Scientist: How does a small helical binder hold a surface that mixes exposed tyrosines, glycine-containing loops and a row of arginines? That is the problem posed by this bacterial YdhG-like domain-containing protein.

The target sequence is: MMKPPAASVDDYLARLPADQRAALEVLRGQIRAAAPEAVEAISYGLPTFKLNGNLVHFGAAAKHCAFYPGAVMDVFAERLAGFDTAKGTIRFQPAAPLPPDLVEDIVRHRVARNVEIAAERAKRKL

The starting minibinder, of 81 residues, is: NIITLEQLEKELKKLDELEKNAGDEDWSKLDEEIDEIESILEEIAEGEPSEYSRILKKKIKEVHNKKVKLVPKWFEKELSQ

Colleague: Its second helix sets Trp27 against target Tyr68 and offers acids to the arginines, while its third covers target Tyr44 and Leu46. Every structure and binding effect here comes from computation rather than experiment.

Scientist: Following binder replacements aspartate 26 to proline, glutamate 32 to lysine and glutamate 43 to phenylalanine, how does binding compare with the start?

Colleague: It is predicted to be comparable, so the start remains the current lead. Salt bridges to target Arg110, Arg113 and Arg124 disappear, as does a hydrogen bond to target Ala71. New contacts, including Phe43 against target Arg124 and Leu126, may compensate.

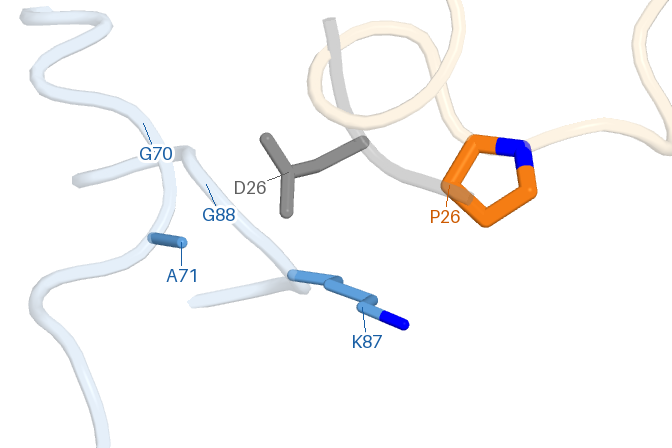
Aspartate 26 (gray) to proline (orange), with target Gly70, Ala71, Lys87 and Gly88 (blue). Each close-up shows one of several predicted models, with close polar atoms joined by dashes; a bond that most other predictions lack is treated as absent in the text.

Scientist: Would it bind better or worse after glutamate 25 to histidine and glutamate 78 to valine?

Colleague: Neither, in the prediction, so the lead stays. Position 25 still only grazes target Lys87. Val78 gives up the salt bridge to target Arg91, which suggests that pairing is dispensable here.

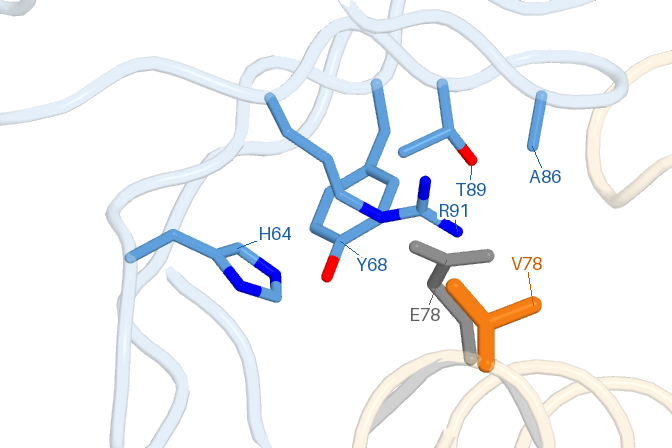
Glutamate 78 to valine, near target Tyr68, Thr89 and Arg91.

Scientist: How does affinity compare with valine 68 to leucine and valine 71 to leucine?

Colleague: This candidate is predicted to outperform the lead, and replaces it. Leu71 keeps the contact with target Tyr44, and position 68 now just reaches that residue. Longer hydrophobic side chains may cover the ring better, though binder Trp27 also gains backbone partners on the target.

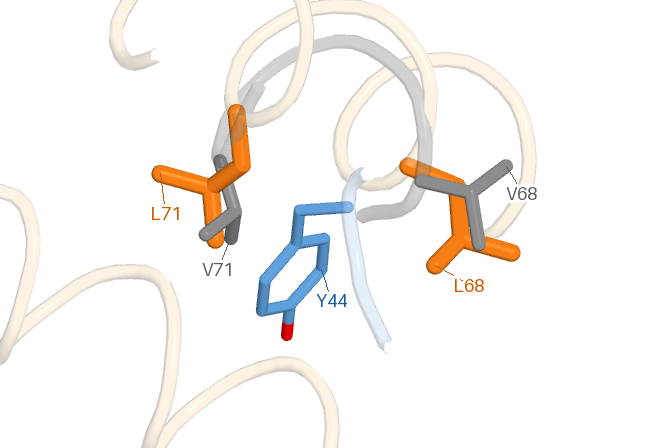
Valines 68 and 71 to leucine, beside target Tyr44.

Scientist: Following tryptophan 27 to glutamate, leucine 68 to tryptophan and glutamate 78 to phenylalanine, how does it bind?

Colleague: Far worse, by prediction, with no reliable placement on the target. The lead's Trp27 lies against target His57, Tyr68, Gly70 and Gly88. A charged side chain seems a poor substitute for that broad ring, but the other replacements may contribute.

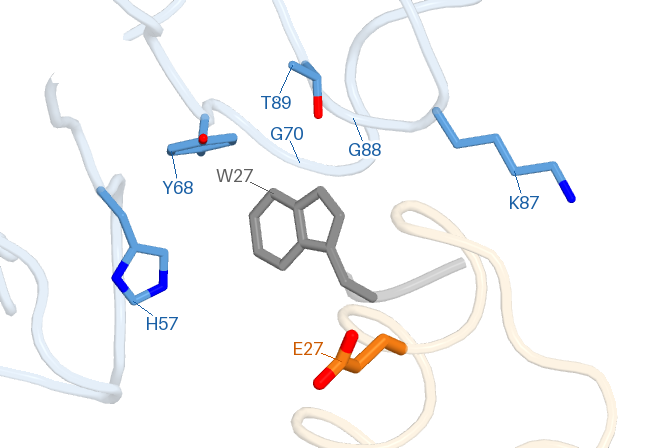
Tryptophan 27 to glutamate, overlaid on the earlier pose with target His57, Tyr68 and Gly88.

Scientist: Better or worse after tryptophan 27 to glutamine, glutamate 32 to threonine and leucine 79 to methionine?

Colleague: Much worse, the model indicates, and the bound arrangement is uncertain. The ring goes, along with the acid paired to target Arg113 and the leucine against target Leu46. Their costs cannot be separated.

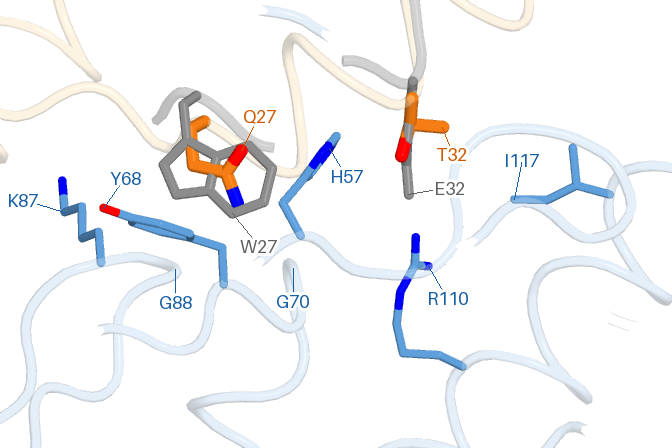
Tryptophan 27 to glutamine and glutamate 32 to threonine, with target Tyr68, Arg110 and Ile117.

Scientist: How does a candidate with glutamate 36 to tyrosine and glutamate 78 to tyrosine compare?

Colleague: Its predicted affinity falls far short, without a dependable pose. These acids pair with target Arg121, Arg124 and Arg91. Since valine is tolerated at 78, I suspect the lost charge at 36 or the added bulk.

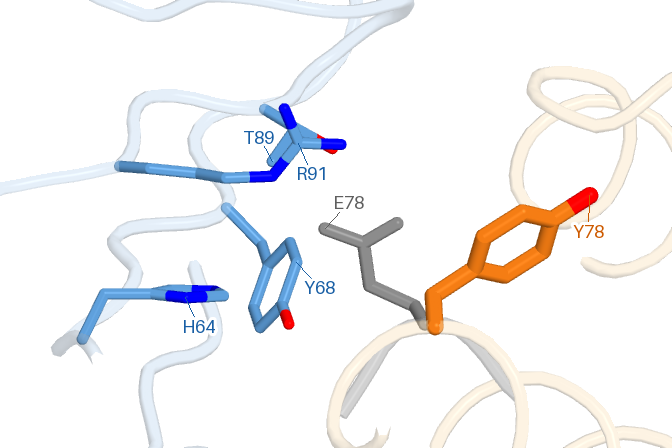
Glutamate 78 to tyrosine, overlaid on the earlier pose with target Tyr68 and Arg91.

Scientist: What happens to binding following asparagine 1 to aspartate and aspartate 35 to leucine?

Colleague: It is predicted to weaken, and the placement is unclear. Binder Asn1 hardly meets the target, whereas Asp35 hydrogen-bonds to the backbone of target Asn54. Leucine's side chain cannot, which may explain the loss.

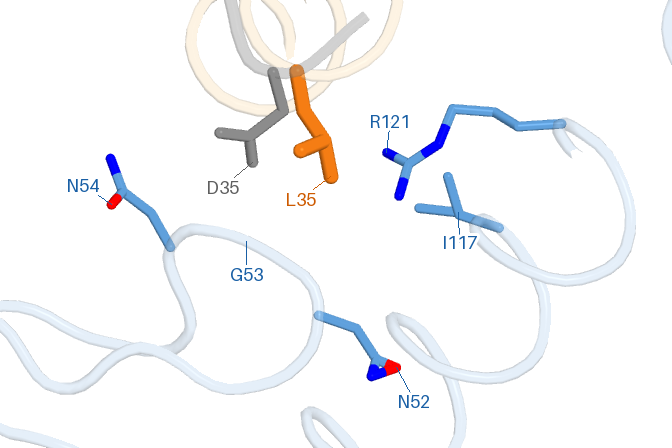
Aspartate 35 to leucine, near target Gly53 and Asn54.

Scientist: Would it bind better or worse after tryptophan 27 to tyrosine and glutamate 43 to leucine?

Colleague: Better, as modelled, and this becomes the current lead. Tyr27 preserves aromatic packing and hydrogen-bonds to the backbone of target Tyr68 and Gly70. Leu43 trades a salt bridge for packing along target Arg124 and Lys125. Either could supply the gain.

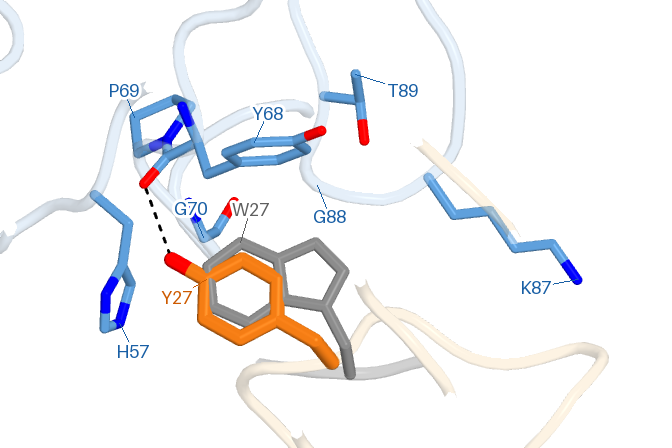
Tryptophan 27 to tyrosine, among target His57, Tyr68 and Gly70.

Scientist: Where do glutamine 7 to glutamate and glutamate 11 to aspartate leave affinity?

Colleague: Far below the lead's, by prediction, with no trustworthy pose. Binder Gln7 only brushes target Arg124 and binder Glu11 has no steady partner, so the contacts do not explain this.

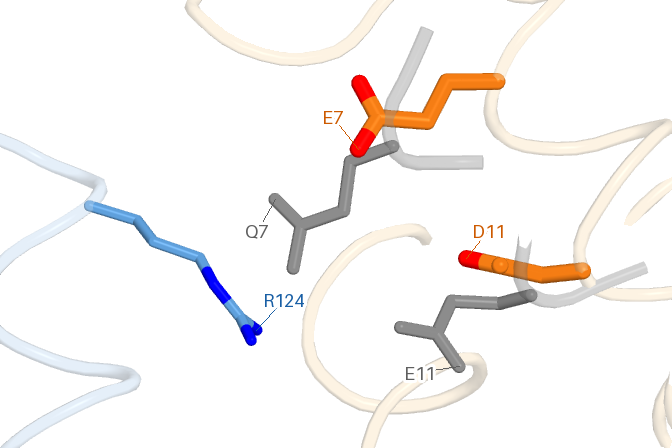
Glutamine 7 to glutamate and glutamate 11 to aspartate, overlaid on the earlier pose with target Arg124.

Scientist: Following leucine 71 to valine and tryptophan 74 to phenylalanine, how does it compare?

Colleague: It is expected to bind worse. The two positions still meet target Tyr44 and Tyr68 respectively, but smaller side chains may bury less of those rings.

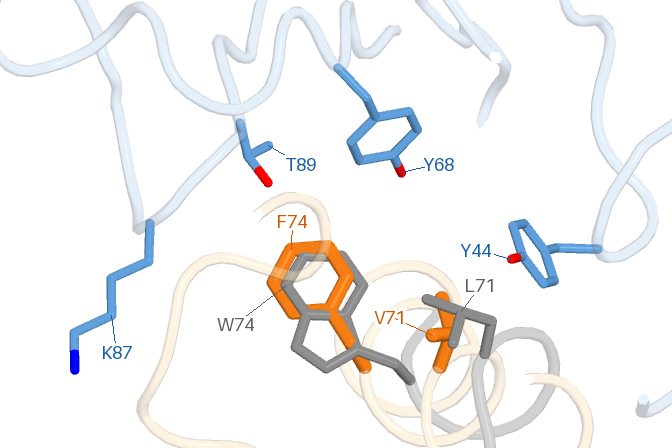
Leucine 71 to valine and tryptophan 74 to phenylalanine, with target Tyr44 and Tyr68.

Scientist: Better or worse after glutamate 25 to tyrosine and proline 72 to glutamate?

Colleague: Better in the prediction, and both carry forward. Their own contacts hardly change: position 25 skims target Lys87 and 72 rests on target Tyr44. Removing a proline may regularize the helix, and binder Asp31 gains a hydrogen bond to target His57, but the cause is unresolved.

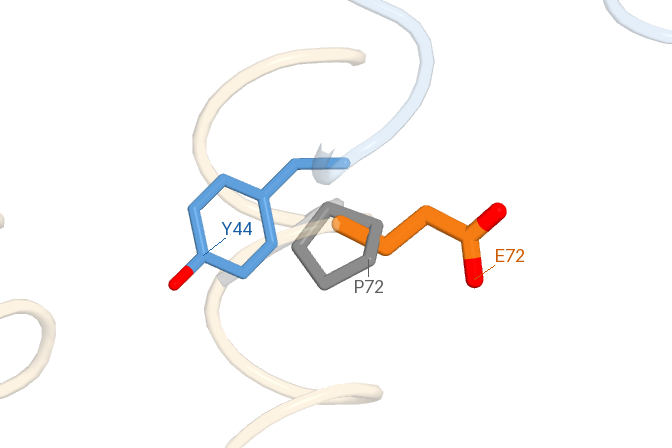
Proline 72 to glutamate, beside target Tyr44.

Scientist: How does affinity compare with tyrosine 27 to tryptophan, glutamate 36 to aspartate and glutamate 78 to aspartate?

Colleague: The candidate surpasses the lead in computed affinity and takes over. Trp27 reaches target His57 and hydrogen-bonds to target Thr89 and the Lys87 backbone. Both shorter acids keep their salt bridges, and Asp78 adds a hydrogen bond to target Tyr68. The gain belongs to the combination.

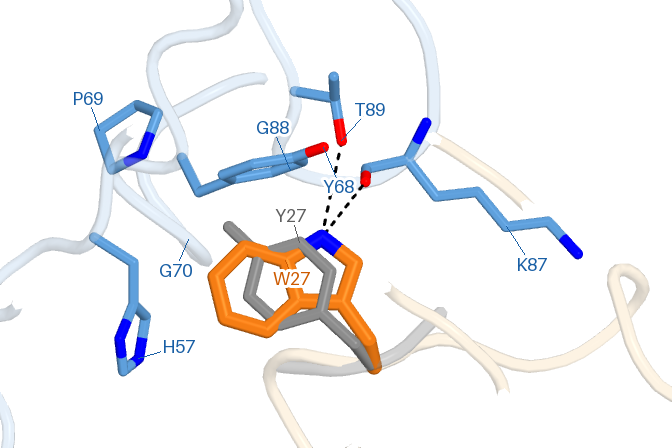
Tyrosine 27 to tryptophan, among target His57, Tyr68, Lys87 and Thr89.

Scientist: And binding following aspartate 36 to glutamate and glutamate 72 to valine?

Colleague: It is predicted to be similar, so the lead stands. Either acid at 36 reaches target Arg121 and Arg124, and either residue at 72 lies against target Tyr44.

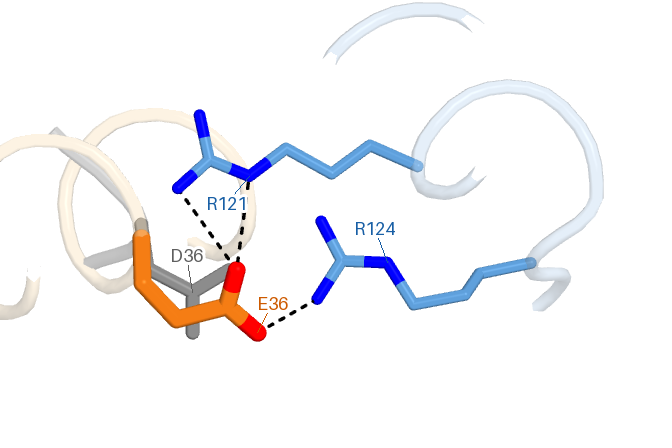
Aspartate 36 to glutamate, with target Arg121 and Arg124.

Scientist: Would tyrosine 25 to glycine, aspartate 31 to tyrosine and leucine 71 to arginine help or hurt?

Colleague: They hurt predicted binding greatly, leaving no credible pose. The lead's Asp31 hydrogen-bonds to target Tyr44, Asn54 and His57, while its Leu71 covers that same tyrosine. Added bulk and charge plausibly disrupt this patch.

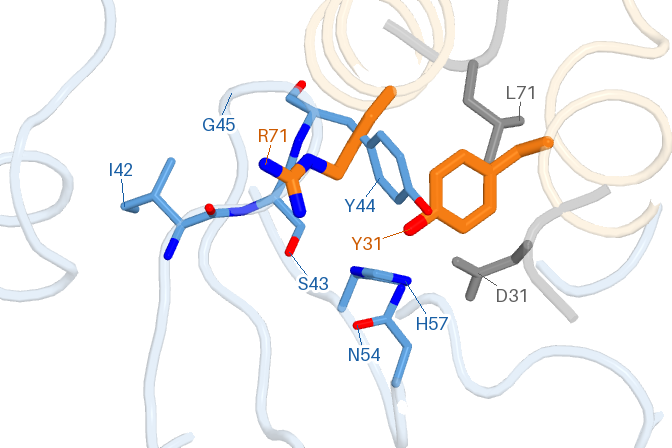
Aspartate 31 to tyrosine and leucine 71 to arginine, overlaid on the earlier pose with target Tyr44, Asn54 and His57.

Scientist: How does the candidate with leucine 43 to glutamate and leucine 68 to valine compare?

Colleague: It closely matches the lead's predicted affinity and is not kept. Position 43 shifts from target Arg124 and Leu126 to Lys125, and Val68 contacts target Tyr44. Neither leucine appears essential.

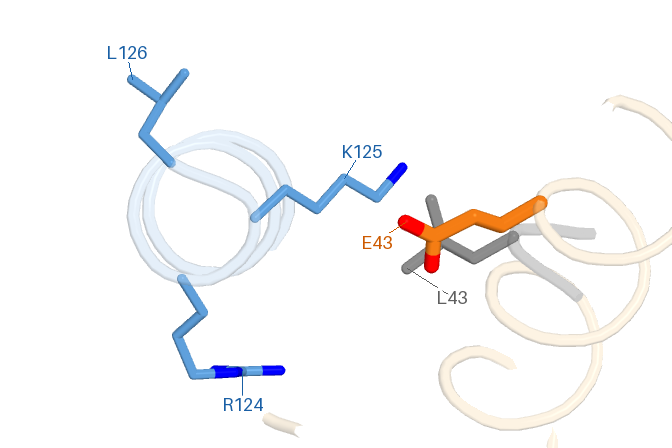
Leucine 43 to glutamate, near target Arg124, Lys125 and Leu126.

Scientist: Following tryptophan 27 to tyrosine and aspartate 31 to serine, how does it bind?

Colleague: Worse than the lead, as computed. Tyr27 still packs and hydrogen-bonds, but Ser31 loses the polar network and scarcely reaches target Tyr44. Because an earlier lead carries Tyr27, serine is the likelier cause.

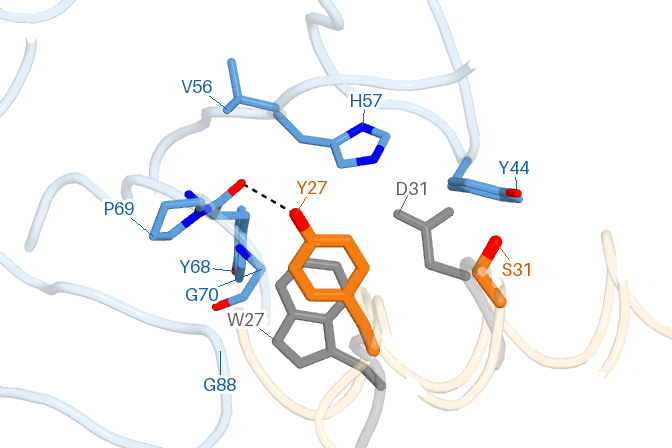
Tryptophan 27 to tyrosine and aspartate 31 to serine, with target Tyr44, His57 and Tyr68.

Scientist: Better or worse after tryptophan 27 to asparagine and aspartate 31 to isoleucine?

Colleague: Far worse, in the model. Asn27 keeps a hydrogen bond to the target's Lys87 backbone but loses the packing against His57, Tyr68 and Gly70. Ile31 touches target Asn54 without hydrogen bonding. Both losses probably matter.

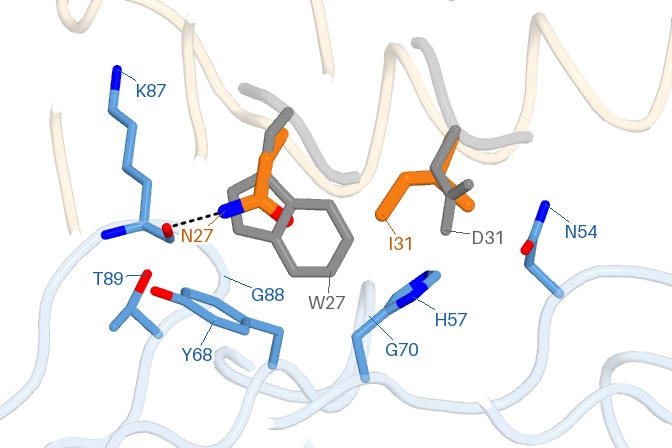
Tryptophan 27 to asparagine and aspartate 31 to isoleucine, with target Asn54, His57 and Tyr68.

Scientist: How does affinity compare with glutamate 76 to leucine and leucine 79 to lysine?

Colleague: It is predicted to fall short of the lead. Position 76 has little contact either way. Leu79 nestles against target Leu46, Ala60, Ala61 and Tyr68, whereas Lys79 makes only a backbone hydrogen bond to target Ala62. That largely nonpolar patch probably disfavors a charge.

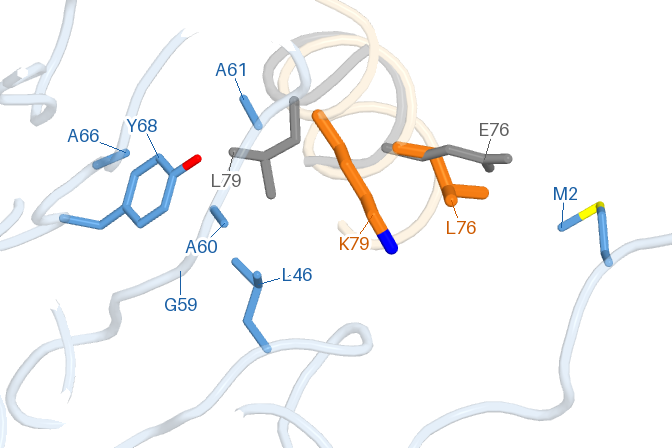
Glutamate 76 to leucine and leucine 79 to lysine, with target Met2, Leu46, Ala61 and Tyr68.

Scientist: Which design comes out best overall?

Colleague: The current lead, predicted to bind far better than the start. It differs by Tyr25, Asp36, Leu43, Leu68, Leu71, Glu72 and Asp78.

Its sequence is: NIITLEQLEKELKKLDELEKNAGDYDWSKLDEEIDDIESILELIAEGEPSEYSRILKKKIKEVHNKKLKLLEKWFEKDLSQ

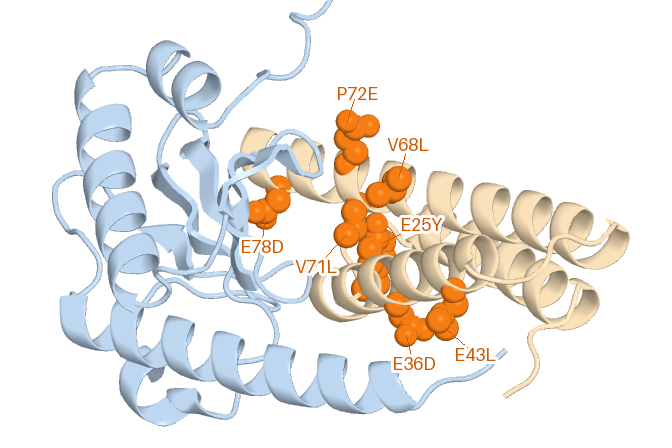
The final complex, with the target pale blue, the binder pale orange and side chains changed from the start as orange spheres.

Scientist: So what does this target want from a binder?

Colleague: The predictions favor an aromatic hydrogen-bond donor, tryptophan or tyrosine, at binder position 27 against target Tyr68 and Gly70. They favor aspartates at 31 and 35 around target Asn54, and either acid at 36 for target Arg121 and Arg124. Binder Leu71, Phe75 and Leu79 supply hydrophobic cover across target Tyr44, Leu46 and Tyr68, although Phe75 is never varied. Binder positions 43, 68 and 72 look more tolerant.

They argue against losing the ring at 27, replacing the acids at 31, 35 or 36 with uncharged residues, and putting positive charge at 71 or 79 or an aromatic ring at 78. Since every candidate combines replacements, each single-position preference remains an inference.